# A nanobody against a Nocardia DUF3558 protein

A tyrosine on one of the target's strands lay at the center of the modelled site, with several residues of the nanobody's CDR3 loop gathered around its ring. The target was a DUF3558 domain-containing protein from *Nocardia farcinica*, and the sequence used may represent a single domain. Every structure and binding outcome here came from computation, not from experiment.

Target sequence: MSMKQSWMASVAIIGMACTIASCGESEDNATVRATTTAPIPSYFDPCTDISPEFIAAHNFESPTPFGPGPAIGPTPGKGCYYVRPREYTVSIAVTGAALGSAAEWQKLTYEEIVVAGRPSEIAGPQDGRARGGGTIGNLRCLLHVQIAGGMLTFSYYDWGLTPNPPHPCEAVTTIATEVLGMLPPGS

Starting nanobody: QVQLVESGGGLVQPGGSLRLSCAASGSISSNTLRGWYRQAPGKQRELVAHISSDGDTGYADSVKGRFTISRDNAKNTVYLQMNSLKPEDTAVYYCNEVDLRLALRGDASEDEWTSWGQGTQVTVSS

Residues are numbered sequentially along each chain, without an antibody numbering scheme. The central tyrosine was the target's Tyr157, initially contacted by the binder's Val98, Leu100, Ala103, Leu104 and Trp113. The target's Trp159 met CDR1 and CDR2, while its Ile136 met CDR3 and the framework. Each step altered the working design, meaning the best so far, and was compared with it. Changes were carried forward only when the prediction improved.

## The strand face around Tyr81

Step 1 made N31F in CDR1 and D54G in CDR2, and predicted binding was improved. The binder's Asn31 had no steady contact, whereas Phe31 lay against the target's Val83 and Thr89, a plausible resting place for a nonpolar ring. Position 54 made no lasting contact before or after. Elsewhere, the binder's Leu33 replaced Leu104 against the target's Tyr157, and its Gly106 gained a backbone-to-backbone hydrogen bond with the target's Lys107. Both changes entered the working design, though neither could be credited alone.

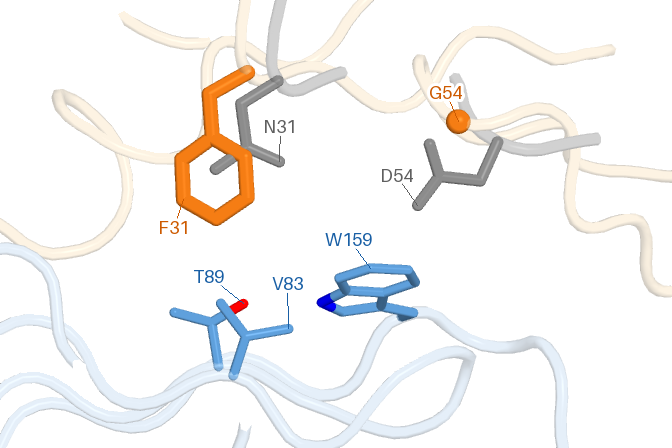
N31F and D54G near the target's Val83, Thr89 and Trp159, with old side chains gray, new ones orange and target residues blue. Throughout, dashed lines are the polar contacts of just the one model drawn; the text follows the consensus of the predictions, so the two can differ.

Step 2 paired T32Y in CDR1 with R101F in CDR3, a combination predicted to be advantageous. Both Arg101 and its replacement leaned on the target's Tyr81, and an uncharged ring may have suited that aromatic neighbor better than a flexible, charged chain. Position 32 had no steady contact in either form, although an indirect contribution remained possible. Both changes were kept.

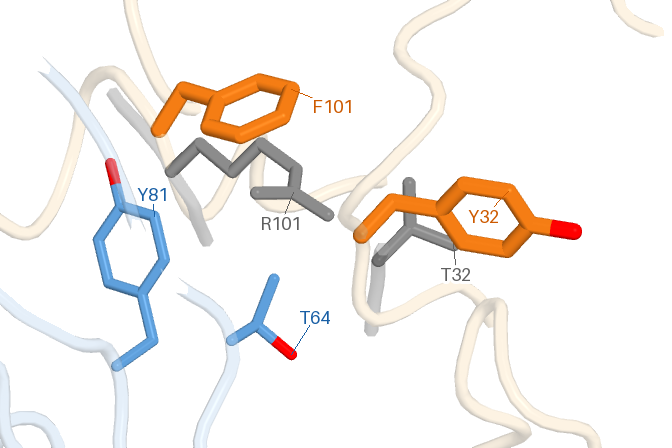
R101F and T32Y with the target's Thr64 and Tyr81.

Step 3 introduced L100F and L104R in CDR3, and predicted binding was sharply reduced. The binder's Leu100 had rested on the target's Tyr157. Leu104 had fitted against the target's Tyr81, Ser155 and Tyr156, with a backbone hydrogen bond to Ser155. The variant could not be placed reliably. Extra bulk at 100 or a charge in the uncharged surroundings of 104 could each have been responsible.

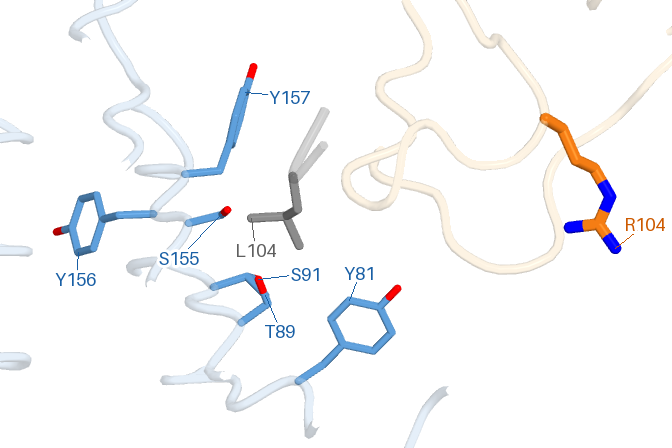
L104R laid onto the earlier design's pose, among the target's Tyr81, Ser155, Tyr156 and Tyr157.

## Trp159, Ile136 and the neighboring surface

In step 4, L33F in CDR1 was predicted to be severely damaging. Phenylalanine still reached the target's Tyr157 and Trp159, as leucine had, but the binder shifted. Its Phe31 left the target's Val83 and Thr89, and its Tyr37 left Ile136. The larger ring probably could not fit without displacing contacts elsewhere.

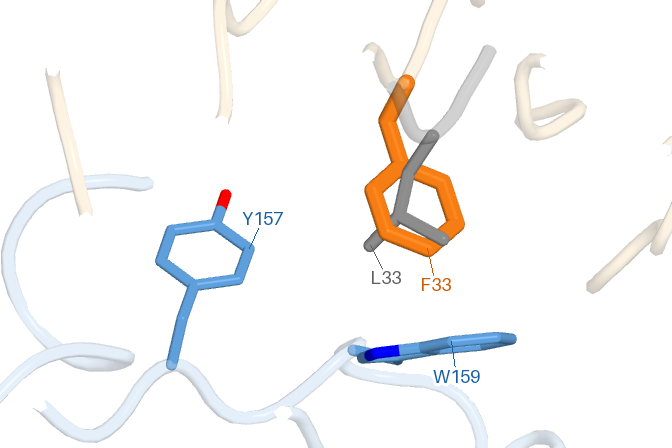
L33F beside the target's Tyr157 and Trp159.

Step 5, D111G in CDR3, left predicted binding essentially unchanged. Neither aspartate nor glycine held a steady contact with the target, so this charge appeared dispensable. The working design retained Asp111.

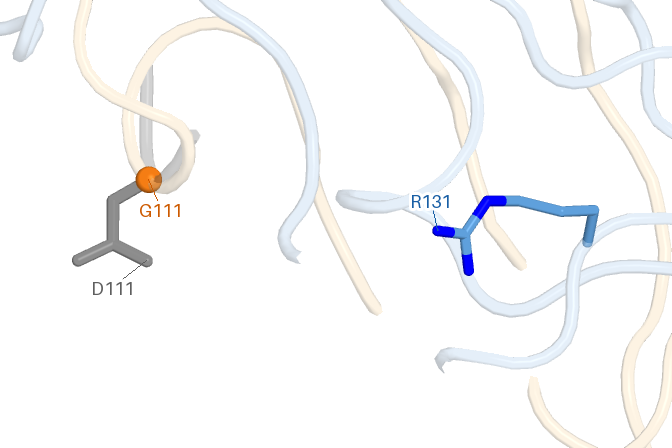
D111G with the target's Arg131.

Step 6 combined L33I with S52T in CDR2, and predicted binding was reduced. The partners stayed the same: position 33 met the target's Tyr157 and Trp159, and position 52 met Trp159. Both new side chains branch close to the backbone and may have fitted less comfortably against the rings, but the contacts alone did not explain the decline.

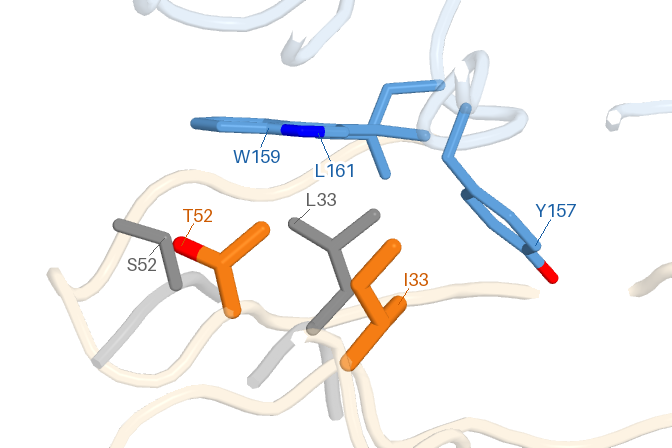
L33I and S52T near the target's Tyr157, Trp159 and Leu161.

L33E and the CDR3 change N96H, made together in step 7, were predicted to be highly damaging. Leu33 had lain against the target's Tyr157 and Trp159, while Asn96 only grazed its Ile136. No dependable pose emerged for the variant. Burying a carboxylate against aromatic rings was a likely cost, though the bulkier histidine may also have interfered.

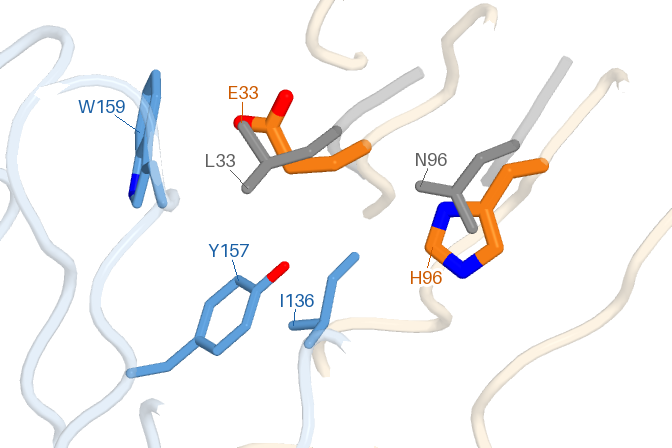
L33E and N96H with the target's Ile136, Tyr157 and Trp159.

Step 8 made T114G near the end of CDR3, and predicted binding was improved. Threonine and glycine alike only brushed the target's Ile136, and the gains appeared at other positions. The binder's Arg45 reached the target's Gly134, its Glu110 reached Ile136, and its Trp113 reached Gly137. Removing a branched side chain may have given the loop the room or flexibility to settle closer. Gly114 joined the working design.

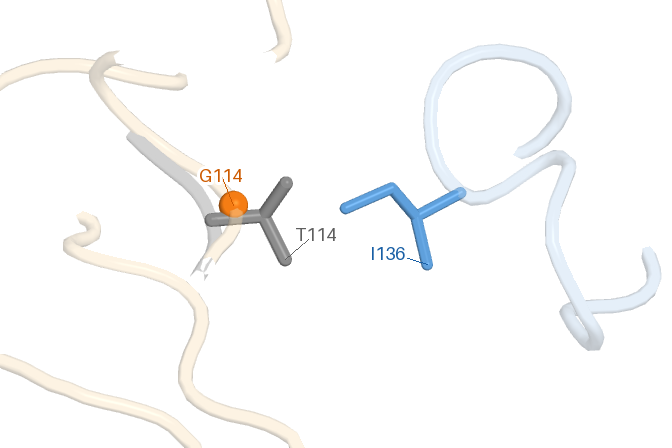
T114G next to the target's Ile136.

## CDR3 along Ser155 and Arg140

Step 9 brought A103D and D107I, with predicted binding greatly reduced. The binder's Ala103 had sat against the target's Tyr157 while its backbone hydrogen-bonded to Arg140. Asp107 had only skimmed the target's Trp105, Gln106 and Lys107. The variant had no convincing pose. Despite the nearby arginine, aspartate may have been too large and polar for the alanine's place, although the isoleucine could have contributed.

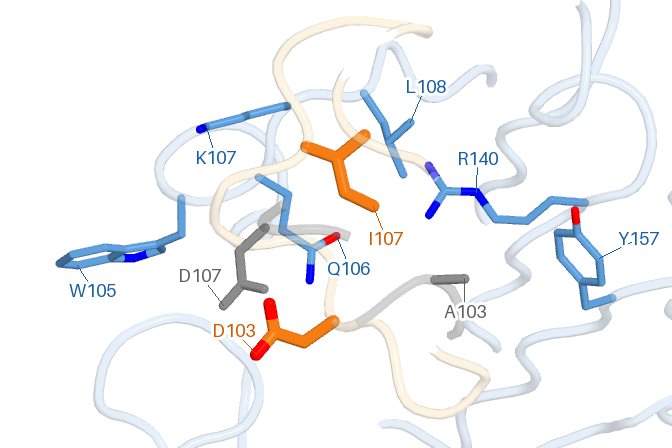
A103D and D107I laid onto the earlier design's pose, with the target's Trp105, Gln106, Lys107, Arg140 and Tyr157.

In step 10, L100F with L104D was predicted to be strongly damaging. The binder adopted a different pose, in which Asp104 held none of leucine's contacts with the target's Tyr81, Ser155 and Tyr156. Phe100 kept Tyr157, added Thr89 and took over the backbone hydrogen bond to Ser155. This suggested that the loop had rearranged, perhaps leaving the aspartate in water as the ring moved toward leucine's former site.

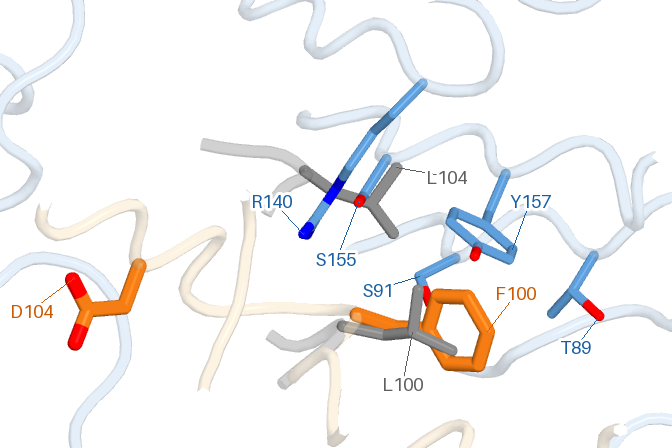
L104D and L100F, with the old binder laid onto the new pose, near the target's Thr89, Ser155 and Tyr157.

Predicted binding was also much reduced by L104I and D107N in step 11. No reliable pose remained to show the fate of Leu104's contacts with the target's Tyr81, Ser155 and Tyr156, or Asp107's light touch on residues 105 to 107. Isoleucine preserves leucine's size and nonpolar character, so shape may have mattered at 104. The accompanying asparagine left that inference uncertain.

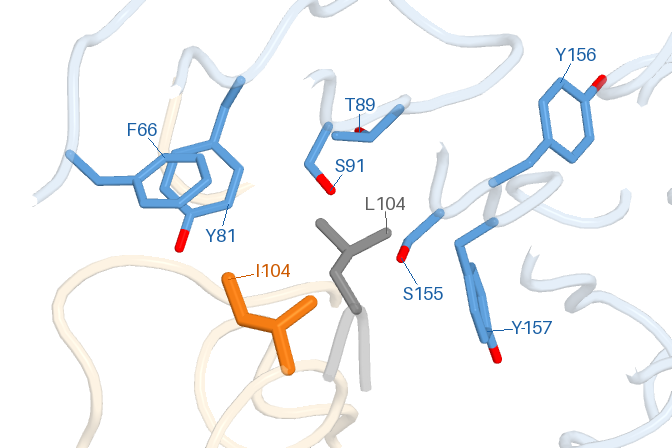
L104I laid onto the earlier design's pose, among the target's Tyr81, Ser155, Tyr156 and Tyr157.

## CDR1 and the patch around Val83

Step 12 joined F31P to D107G and was predicted to be very damaging. Phe31 had covered the target's Tyr81, Val83 and Thr89, but proline made no steady contact. Gly107 still grazed the target's Trp105 and Gln106. The pose shifted, and the binder's Asp56 lost its salt bridge to the target's Arg86.

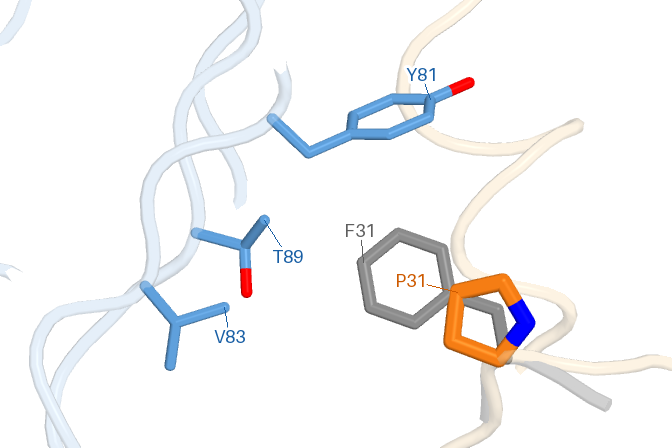
F31P with the target's Tyr81, Val83 and Thr89.

Step 13 joined F31N to D107G and was predicted to be tolerated, performing about as well as the working design without replacing it. Asn31 also lacked the ring's contacts, and Gly107 just brushed the target's Gln106. The binder's Leu104 regained the target's Tyr157, while its Arg45 lost Gly134 and its Arg105 lost a hydrogen bond to the backbone of Pro70.

These two variants differed only at position 31. Proline's backbone restrictions therefore seemed a better explanation for step 12 than loss of the ring, which was not essential alongside Gly107.

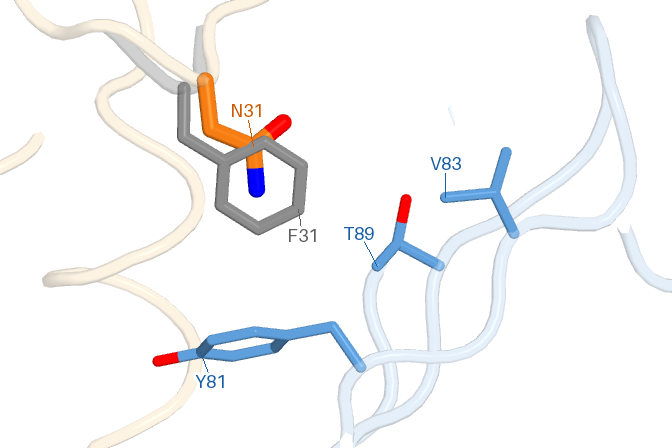
F31N with the target's Tyr81, Val83 and Thr89.

## CDR3 from Tyr157 to the rim of the site

With R105G and S109T in step 14, predicted binding was steeply reduced. The binder's Arg105 had hydrogen-bonded to the backbone of the target's Pro70 and, through its own backbone, to Arg140. Ser109 had made only glancing contact with the target's Lys107. The variant could not be positioned with confidence. Glycine may have loosened the loop as well as removing the side-chain bond, but its effect was not separated from the threonine's.

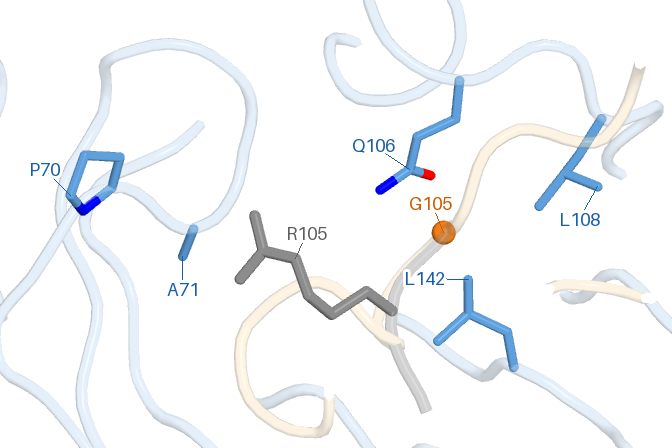
R105G near the target's Pro70, Ala71, Gln106, Leu108 and Leu142.

Step 15 made V98F and L100F, which were predicted to be heavily damaging. Val98 had bridged the target's Ile136 and Tyr157, whereas Phe98 kept only Tyr157. Position 100 moved from Tyr157 to the target's Tyr81 and Thr89, and the binder took a different pose. The added rings probably crowded the central tyrosine. L100F had now accompanied several large predicted losses, though always with another change.

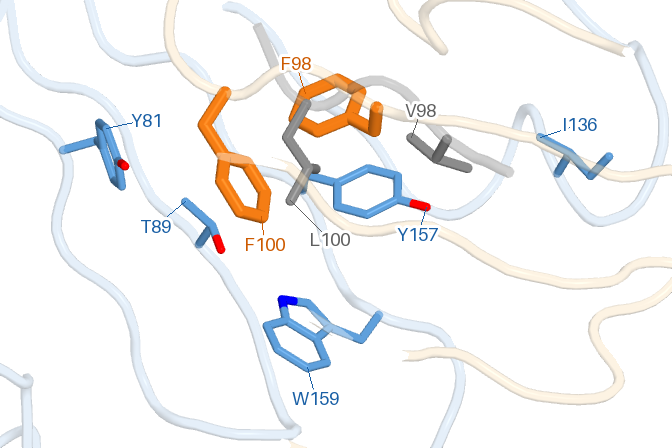
L100F and V98F with the target's Tyr81, Thr89, Ile136, Tyr157 and Trp159.

In step 16, L33D and D107T left predicted binding greatly reduced. Asp33 abandoned the target's Tyr157 and Trp159 for a hydrogen bond to Thr89, while Thr107 only skimmed the target's Lys107. As the pose shifted, the binder's Phe31 moved from the target's Val83 and Thr89 to Thr64 and Phe66. Its Tyr37 gained a hydrogen bond to Tyr157, and its Arg45 lost Gly134. The new polar bonds apparently did not repay the lost nonpolar packing.

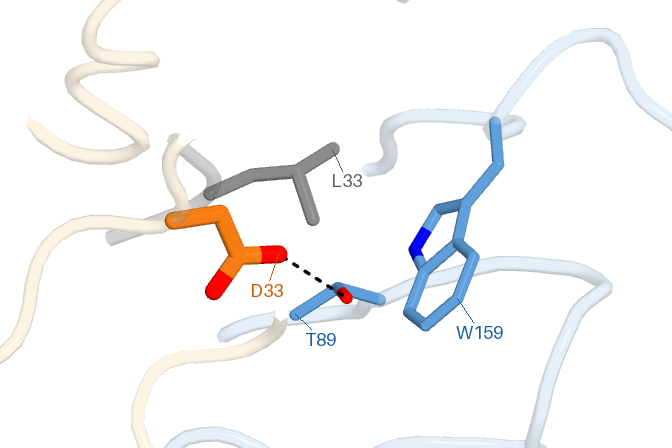
L33D, with the old binder laid onto the new pose, beside the target's Thr89 and Trp159.

G106R alone, in step 17, was predicted to be severely damaging. The binder's Gly106 had formed a backbone-to-backbone hydrogen bond with the target's Lys107, whereas arginine leaned on Trp105. The pose shifted, separating the binder's Phe31, Ala103 and Arg105 from the target's Thr89, Tyr157 and Pro70, respectively. The loop may have needed glycine's small size or backbone freedom to approach so closely.

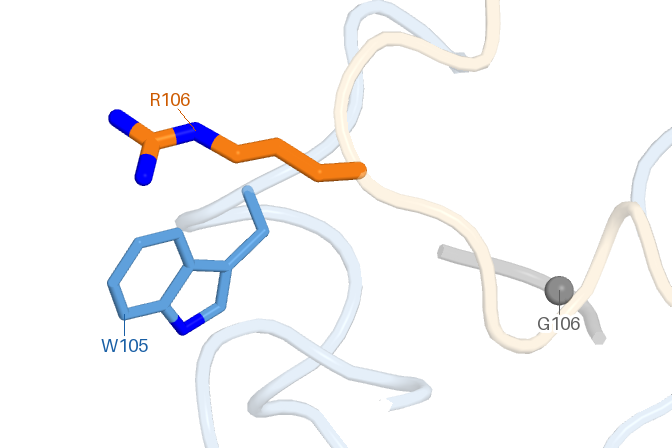
G106R, with the old binder laid onto the new pose, beside the target's Trp105.

Step 18 combined F101L and L104Y, and predicted binding was drastically reduced. Position 101 moved from the target's Tyr81 to Phe66. Tyr104 left leucine's site for the target's Phe66, Ala71 and Gly77, hydrogen-bonding to the backbones of Gly67, Gly69 and Gly77. In the shifted pose, the binder's Ala103 gained a backbone hydrogen bond to the target's Gln106, but its Phe31, Arg45 and His50 lost interactions with Val83, Gly134 and Trp159, respectively. Tyrosine may have been too large for the original site, although F101L could have shared responsibility.

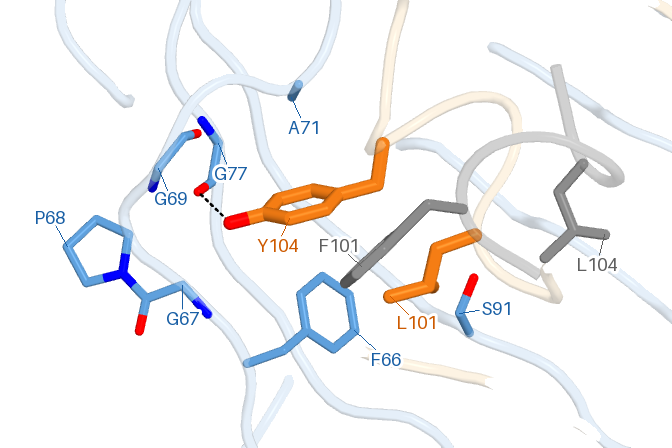
L104Y and F101L, with the old binder laid onto the new pose, near the target's Phe66, Gly67, Gly69, Ala71 and Gly77.

## The interface as a whole

The best design was the one reached in step 8, carrying N31F, T32Y, D54G, R101F and T114G. Its predicted binding was greatly improved over the start, and its interface was modelled with confidence.

Final nanobody: QVQLVESGGGLVQPGGSLRLSCAASGSISSFYLRGWYRQAPGKQRELVAHISSGGDTGYADSVKGRFTISRDNAKNTVYLQMNSLKPEDTAVYYCNEVDLFLALRGDASEDEWGSWGQGTQVTVSS

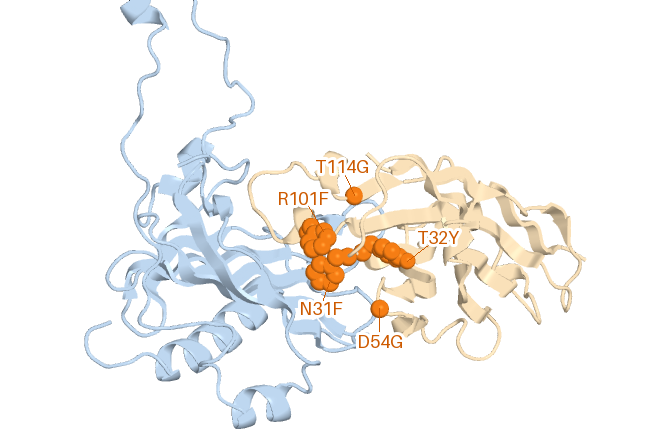
The final complex, with the target pale blue, the binder pale orange and side chains that differ from the start as orange spheres.

The predictions favored compact, nonpolar binder side chains around the target's Tyr157: Leu33, which also met Trp159, along with Val98, Leu100 and Ala103. They likewise favored Leu104 against the target's Tyr81, Ser155 and Tyr156. Rings were accommodated at binder positions 31 and 101 near Tyr81, although the first appeared replaceable.

The favored model also retained the binder's Trp113 against the target's Ile136 and Arg140, His50 against Trp159, and Asp56 paired with Arg86. CDR3 was held by backbone hydrogen bonds from positions 103 to 106, with arginine at 105 and glycine at 106, while glycine at 114 seemed to allow a closer fit.

The predictions argued against proline at 31, a ring at 33 and arginine at 106. Less certainly, because those changes came in pairs, they discouraged charge at 33, 103 or 104, rings at 98, 100 or 104, branching near the backbone at 33 or 104, and glycine at 105.